Engineer: The target is a PIN domain-containing protein from Betaproteobacteria: MNSVLLDTSFLISFSDPARAHHTVAVQYYRECVQRQVPMYLSTIVISEFQVKQAINDLPLRNFVVLPFNVDHAMRCGLLIRDLARDPSDDRVRVKDDFKLMAQCDCEGIGHVISEDASTLAKYLDRSRESGAVSAKVVLLRNGFDSTWFENGQTRLVP

The starting nanobody, numbered sequentially along its chain, is: QVQLQESGGGLVQAGGSLKLSCTASGLTSSDYLLGWFRQIARKKREFVASIDTLIGVKNYLDSVKGRFIISRDDAKNTLYLQMNSLKPEDTAVYYCAAGDWDSNVYDSDSLDYWGQGTQVTVSS

Analyst: All structures and binding effects here are computed predictions rather than measurements.

Engineer: What happens when the nanobody takes Leu33 to Ile in CDR1 and Asp100 to Arg in CDR3?

Analyst: The pair brings a predicted gain and becomes the current lead. Leu33 has no lasting target contact, while Ile grazes the target's Pro17. Position 100 makes no stable contact despite its reversed charge. The contacts explain little, and neither mutation can be credited alone.

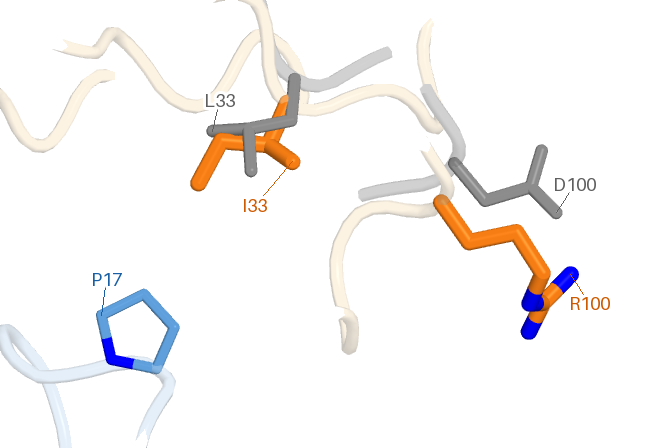
Leu33 to Ile and Asp100 to Arg with target Pro17, showing old side chains in gray, new ones in orange and target residues in blue. In every panel, a dashed line is a polar contact in that particular model; the text follows the consensus of the predictions, so the two can differ.

Engineer: What about Leu54 to Ile in CDR2, with Ser103 to Val and Tyr106 to Leu in CDR3?

Analyst: That is a large predicted loss. In the current lead, Leu54 rests against the target's Arg30, Ser103 brushes its Pro17, and Tyr106 covers its Pro17 and Ala18. The mutant has no reliable binding arrangement, so its contacts are unknown. Losing the tyrosine ring could matter, but the effects are mixed together.

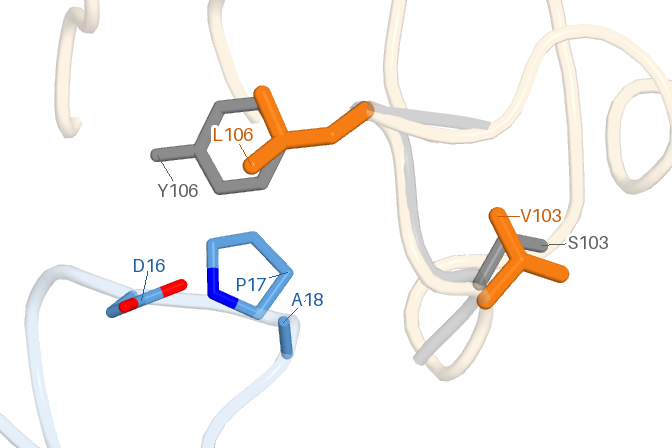
Tyr106 to Leu and Ser103 to Val, overlaid on the lead's pose, with target Asp16, Pro17 and Ala18.

Engineer: And Ile55 to Leu, Asn59 to Thr and Ser103 to Asp?

Analyst: The predicted effect is strongly negative, and the complex becomes uncertain. In CDR2, Ile55 fills a hydrophobic patch of target Phe14, Val26 and Tyr29, while Asn59 hydrogen-bonds to the target's Ser15 backbone and Gln53. Leucine branches differently, threonine has less reach, and aspartate puts a charge beside target Pro17. Any of these could contribute.

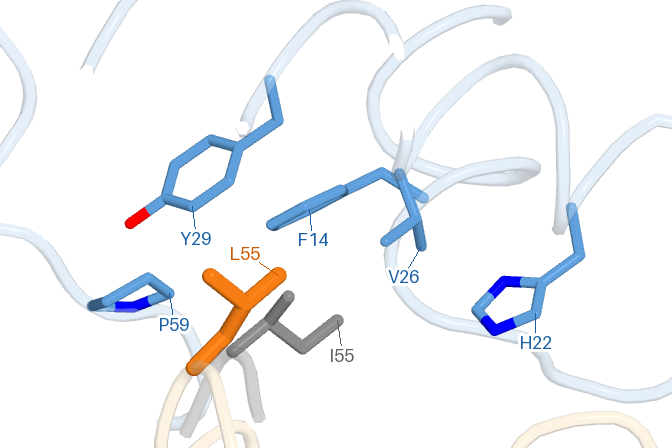
Ile55 to Leu, overlaid on the lead's pose, with target Phe14, Val26 and Tyr29.

Engineer: How does Val57 to His in CDR2 do by itself?

Analyst: It causes a large predicted loss. The binder's Val57 nestles against target Phe14, Ser15 and Leu58, whereas the histidine mutant finds no convincing placement. A bigger, more polar ring probably fits this largely nonpolar spot poorly.

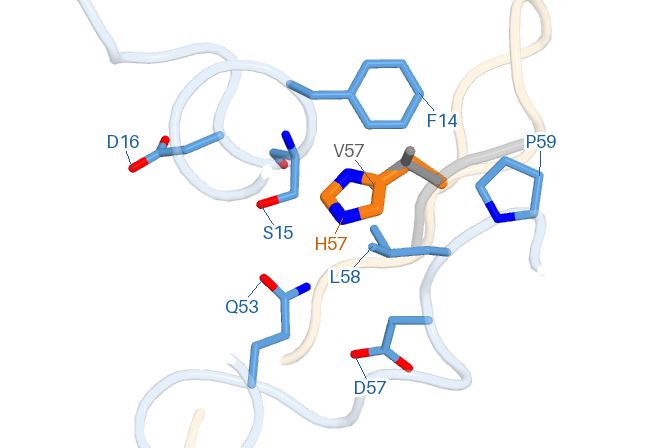
Val57 to His, overlaid on the lead's pose, with target Phe14, Ser15 and Leu58.

Engineer: Suppose the binder takes Ile33 to Met, Leu54 to Met and Asn59 to Tyr.

Analyst: A large loss is predicted, with no dependable complex. Flexible methionines replace the branched side chains beside target Pro17 and Arg30. Tyrosine is much longer than Asn59 and seems unlikely to reproduce its bonds to target Ser15 and Gln53, though this mutant cannot single out a cause.

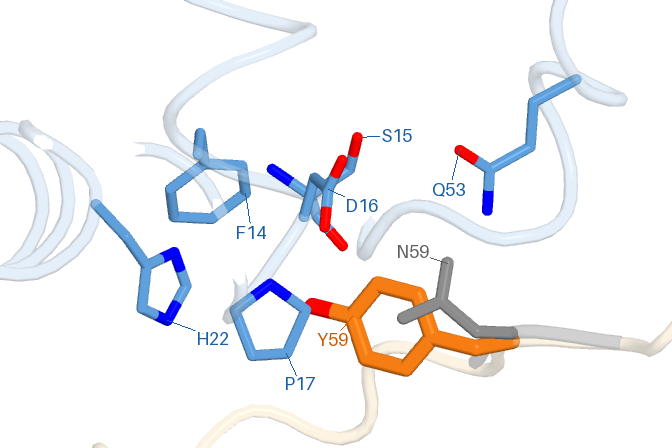
Asn59 to Tyr, overlaid on the lead's pose, with target Ser15, Pro17 and Gln53.

Engineer: What does Tyr106 to Leu do alone?

Analyst: Its predicted effect is strongly negative. The tyrosine lies against Pro17 and Ala18 in a target loop, and with leucine the binder's position is unresolved. Aromatic faces often stack well on proline, so hydrophobicity alone may be insufficient. This mutation could account for the earlier loss alongside Ile54 and Val103, although that does not clear those two.

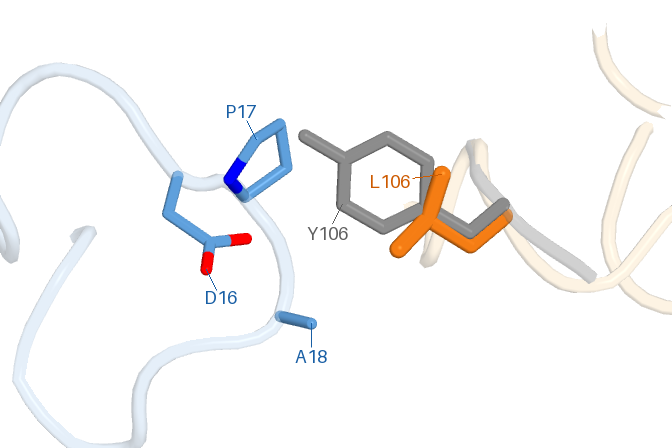
Tyr106 to Leu, overlaid on the lead's pose, with target Asp16, Pro17 and Ala18.

Engineer: How about Val57 to Ile, with Asn104 to Tyr in CDR3?

Analyst: Together they give a large predicted loss and no trustworthy arrangement. Isoleucine adds just one carbon where Val57 meets target Phe14, Ser15 and Leu58. Tyrosine adds a whole ring where Asn104 only skims target Ala18. Crowding at either site is plausible, so isoleucine's own effect stays unknown.

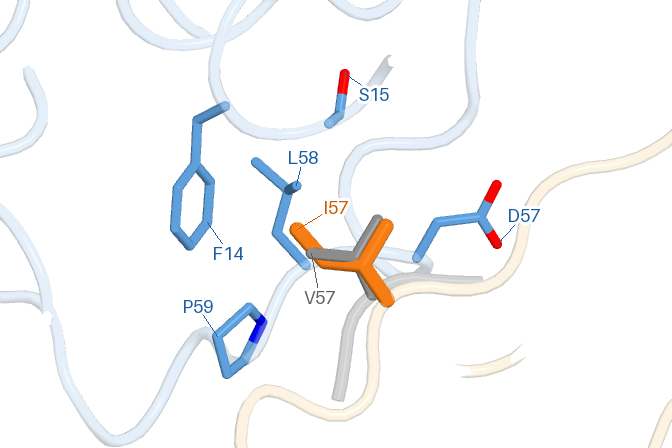
Val57 to Ile with target Phe14, Ser15 and Leu58.

Engineer: What comes of Gly56 to Pro in CDR2, plus Asp102 to Tyr and Tyr106 to Arg in CDR3?

Analyst: The predicted effect is heavily negative, leaving the binding geometry undefined. Gly56 lightly touches the target's Asp57, and Asp102 its Thr23. Proline may forbid a backbone shape that glycine allows, Tyr102 adds bulk, and Arg106 removes the ring from target Pro17 and Ala18. Their shares cannot be separated.

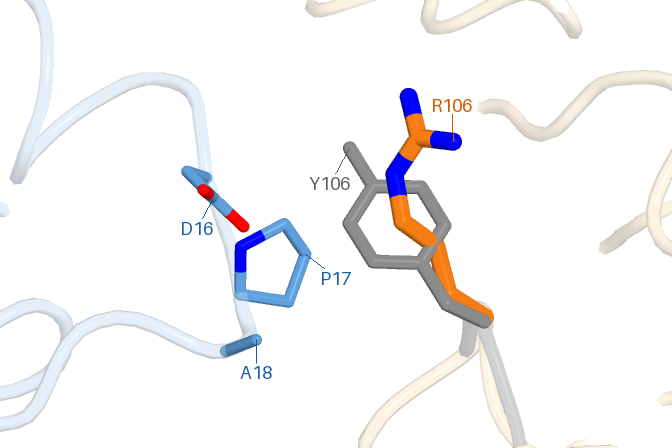
Tyr106 to Arg, overlaid on the lead's pose, with target Asp16, Pro17 and Ala18.

Engineer: And Trp101 to His, Asn104 to Phe and Tyr106 to Trp, all in CDR3?

Analyst: They produce a large predicted loss, without a credible complex. The current lead's Trp101 leans on Thr23 and Val26 in a target helix, and histidine offers less nonpolar surface. The other two mutations enlarge side chains facing target Pro17 and Ala18. Lost packing, crowding or both may be responsible.

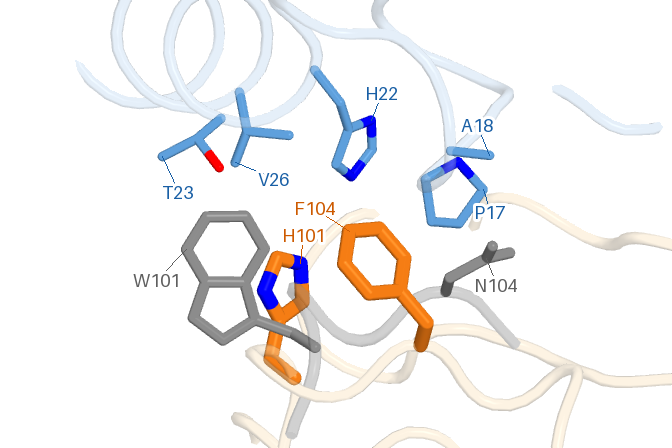
Trp101 to His and Asn104 to Phe with target Pro17, Ala18, Thr23 and Val26.

Engineer: What about just Asn59 to His?

Analyst: That single mutation gives a large predicted loss, and the binder no longer settles into a clear position. Histidine can form hydrogen bonds, but its ring probably cannot match the asparagine amide's fit to target Ser15 and Gln53. Geometry appears to matter as well as polarity.

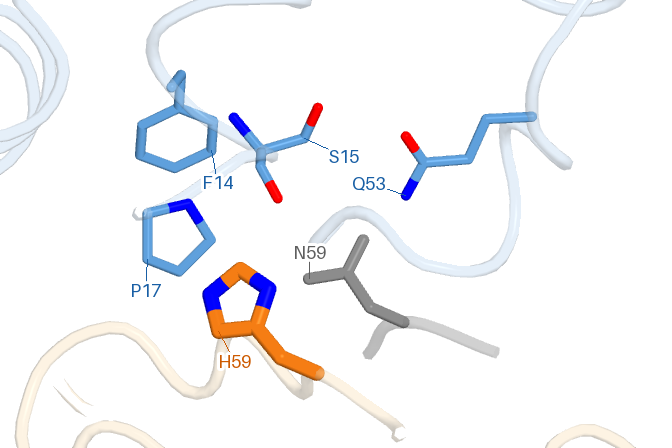
Asn59 to His with target Ser15 and Gln53.

Engineer: How do Leu54 to Tyr, Lys58 to His and Asn59 to Pro fare in CDR2?

Analyst: The predicted effect is sharply negative, with no reliable placement. The binder's Lys58 rests on target Asp57, shares a backbone-to-backbone hydrogen bond with it, and bonds through its own backbone to target Gln53. Histidine could keep those bonds in principle, but the neighboring proline may distort the chain and lacks Asn59's side-chain amide. Tyrosine also adds bulk by target Arg30, so the cause is unresolved.

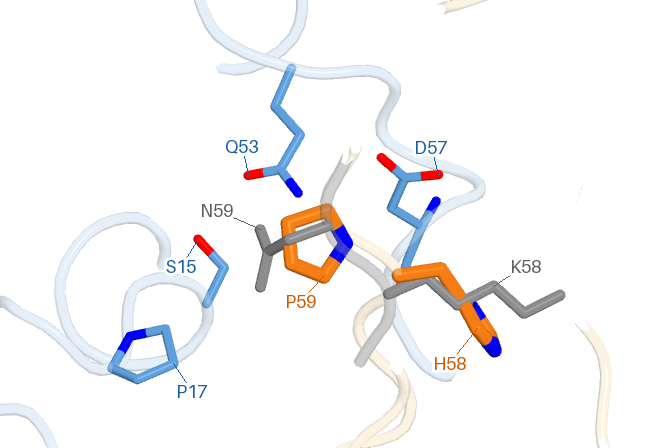
Asn59 to Pro and Lys58 to His, overlaid on the lead's pose, with target Ser15, Gln53 and Asp57.

Engineer: What does Tyr106 to Arg do on its own?

Analyst: It brings a large predicted loss and an uncertain complex. Although the target's Asp16 is nearby, a positive charge does not appear to make up for the ring on its Pro17 and Ala18. As with leucine, the missing aromatic face is a likely reason.

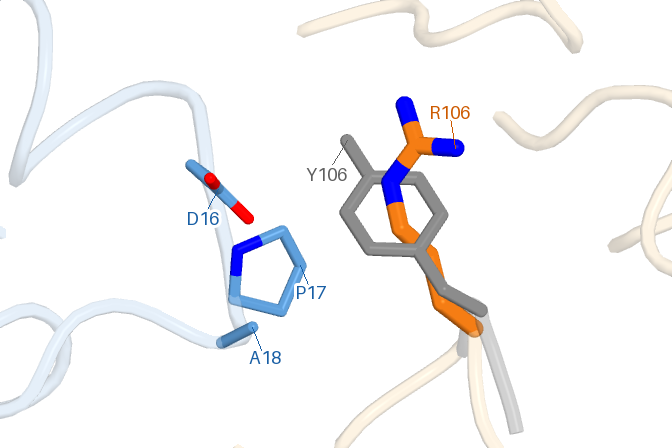
Tyr106 to Arg with target Asp16, Pro17 and Ala18.

Engineer: What about Asp52 to Thr in CDR2, with Val105 to Pro and Ser110 to Asn in CDR3?

Analyst: This is a large predicted gain, and the mutant becomes the current lead. Val105 only grazes target Pro17, whereas Pro105 sits firmly against it. Thr52 touches that proline lightly, where aspartate had no lasting contact, and the binder's Tyr106 gains a hydrogen bond to target Asp16. Position 110 makes no stable contact before or after. Proline may stiffen CDR3 in a useful shape, but the gain belongs to all three together.

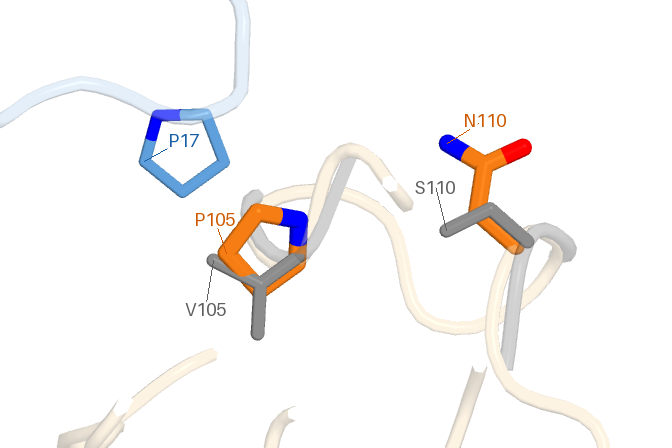
Val105 to Pro and Ser110 to Asn with target Pro17.

Engineer: And Thr52 to Asn?

Analyst: The predicted effect is positive, so this becomes the current lead. Asn52 gives up threonine's light touch on target Pro17. The binder's Tyr106 now packs against that proline but loses its bond to target Asp16, and Trp101 loses contact with target Thr23. These exchanges do not clearly explain the gain, which may come indirectly from how the loops sit.

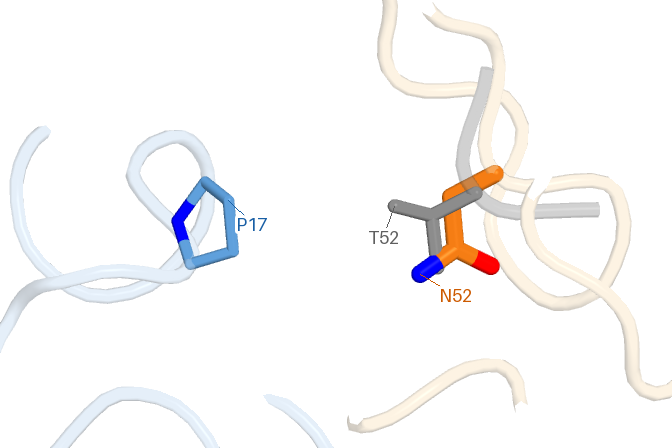
Thr52 to Asn with target Pro17.

Engineer: What happens with Ile55 to Trp, Lys58 to Leu and Tyr106 to Trp?

Analyst: The result is a large predicted loss, with no convincing complex. Tryptophans may overfill the spaces at target Phe14, Val26 and Tyr29, and at Pro17 and Ala18. Leucine removes a positive charge beside the target's acidic Asp57. None of these effects is isolated.

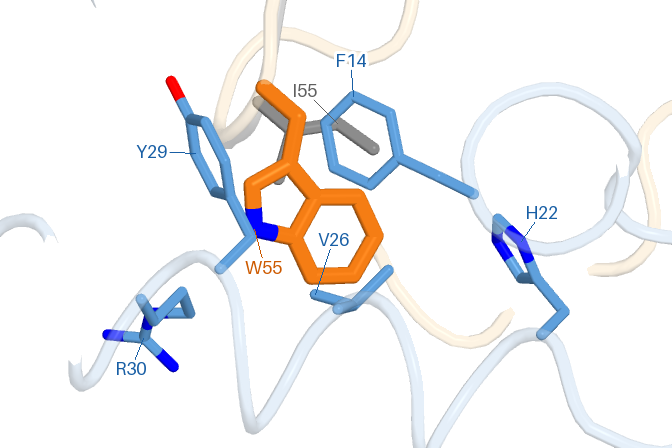
Ile55 to Trp, overlaid on the lead's pose, with target Phe14, Val26 and Tyr29.

Engineer: Which design comes out best?

Analyst: The current lead, with a confidently modelled interface and a large predicted gain over the start. It carries Leu33 to Ile, Asp52 to Asn, Asp100 to Arg, Val105 to Pro and Ser110 to Asn: QVQLQESGGGLVQAGGSLKLSCTASGLTSSDYILGWFRQIARKKREFVASINTLIGVKNYLDSVKGRFIISRDDAKNTLYLQMNSLKPEDTAVYYCAAGRWDSNPYDSDNLDYWGQGTQVTVSS

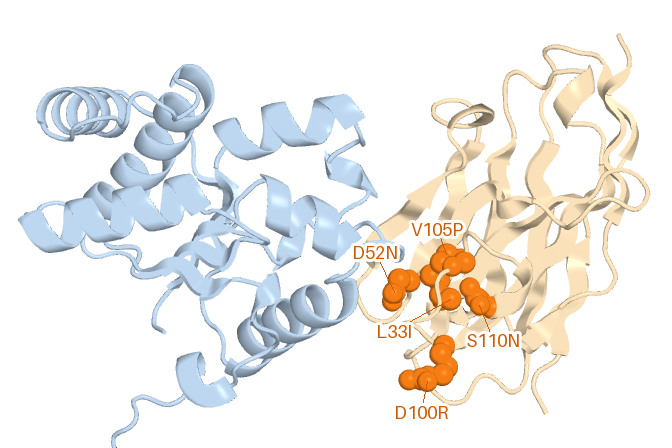
The final complex, with the target pale blue, the binder pale orange and side chains that differ from the start as orange spheres.

Engineer: So what does this target want from a binder?

Analyst: The predictions favor compact hydrophobic side chains in CDR2: Leu54 against target Arg30, Ile55 on target Phe14, Val26 and Tyr29, and Val57 on target Phe14, Ser15 and Leu58. Beside them, they favor the Lys58 backbone bonding to target Gln53 and Asp57, and Asn59's small amide reaching target Ser15 and Gln53. In CDR3, they favor Trp101's broad ring on target Val26, with Asn104, Pro105 and aromatic Tyr106 covering target Pro17 and Ala18.

The clearest things to avoid are histidine at binder position 57 or 59 and leucine or arginine at 106, each a large predicted loss alone. Extra bulk at the other main contacts looks risky, though that evidence comes only from combined mutations. The predicted gains come from keeping this core and changing positions that start with little or no target contact.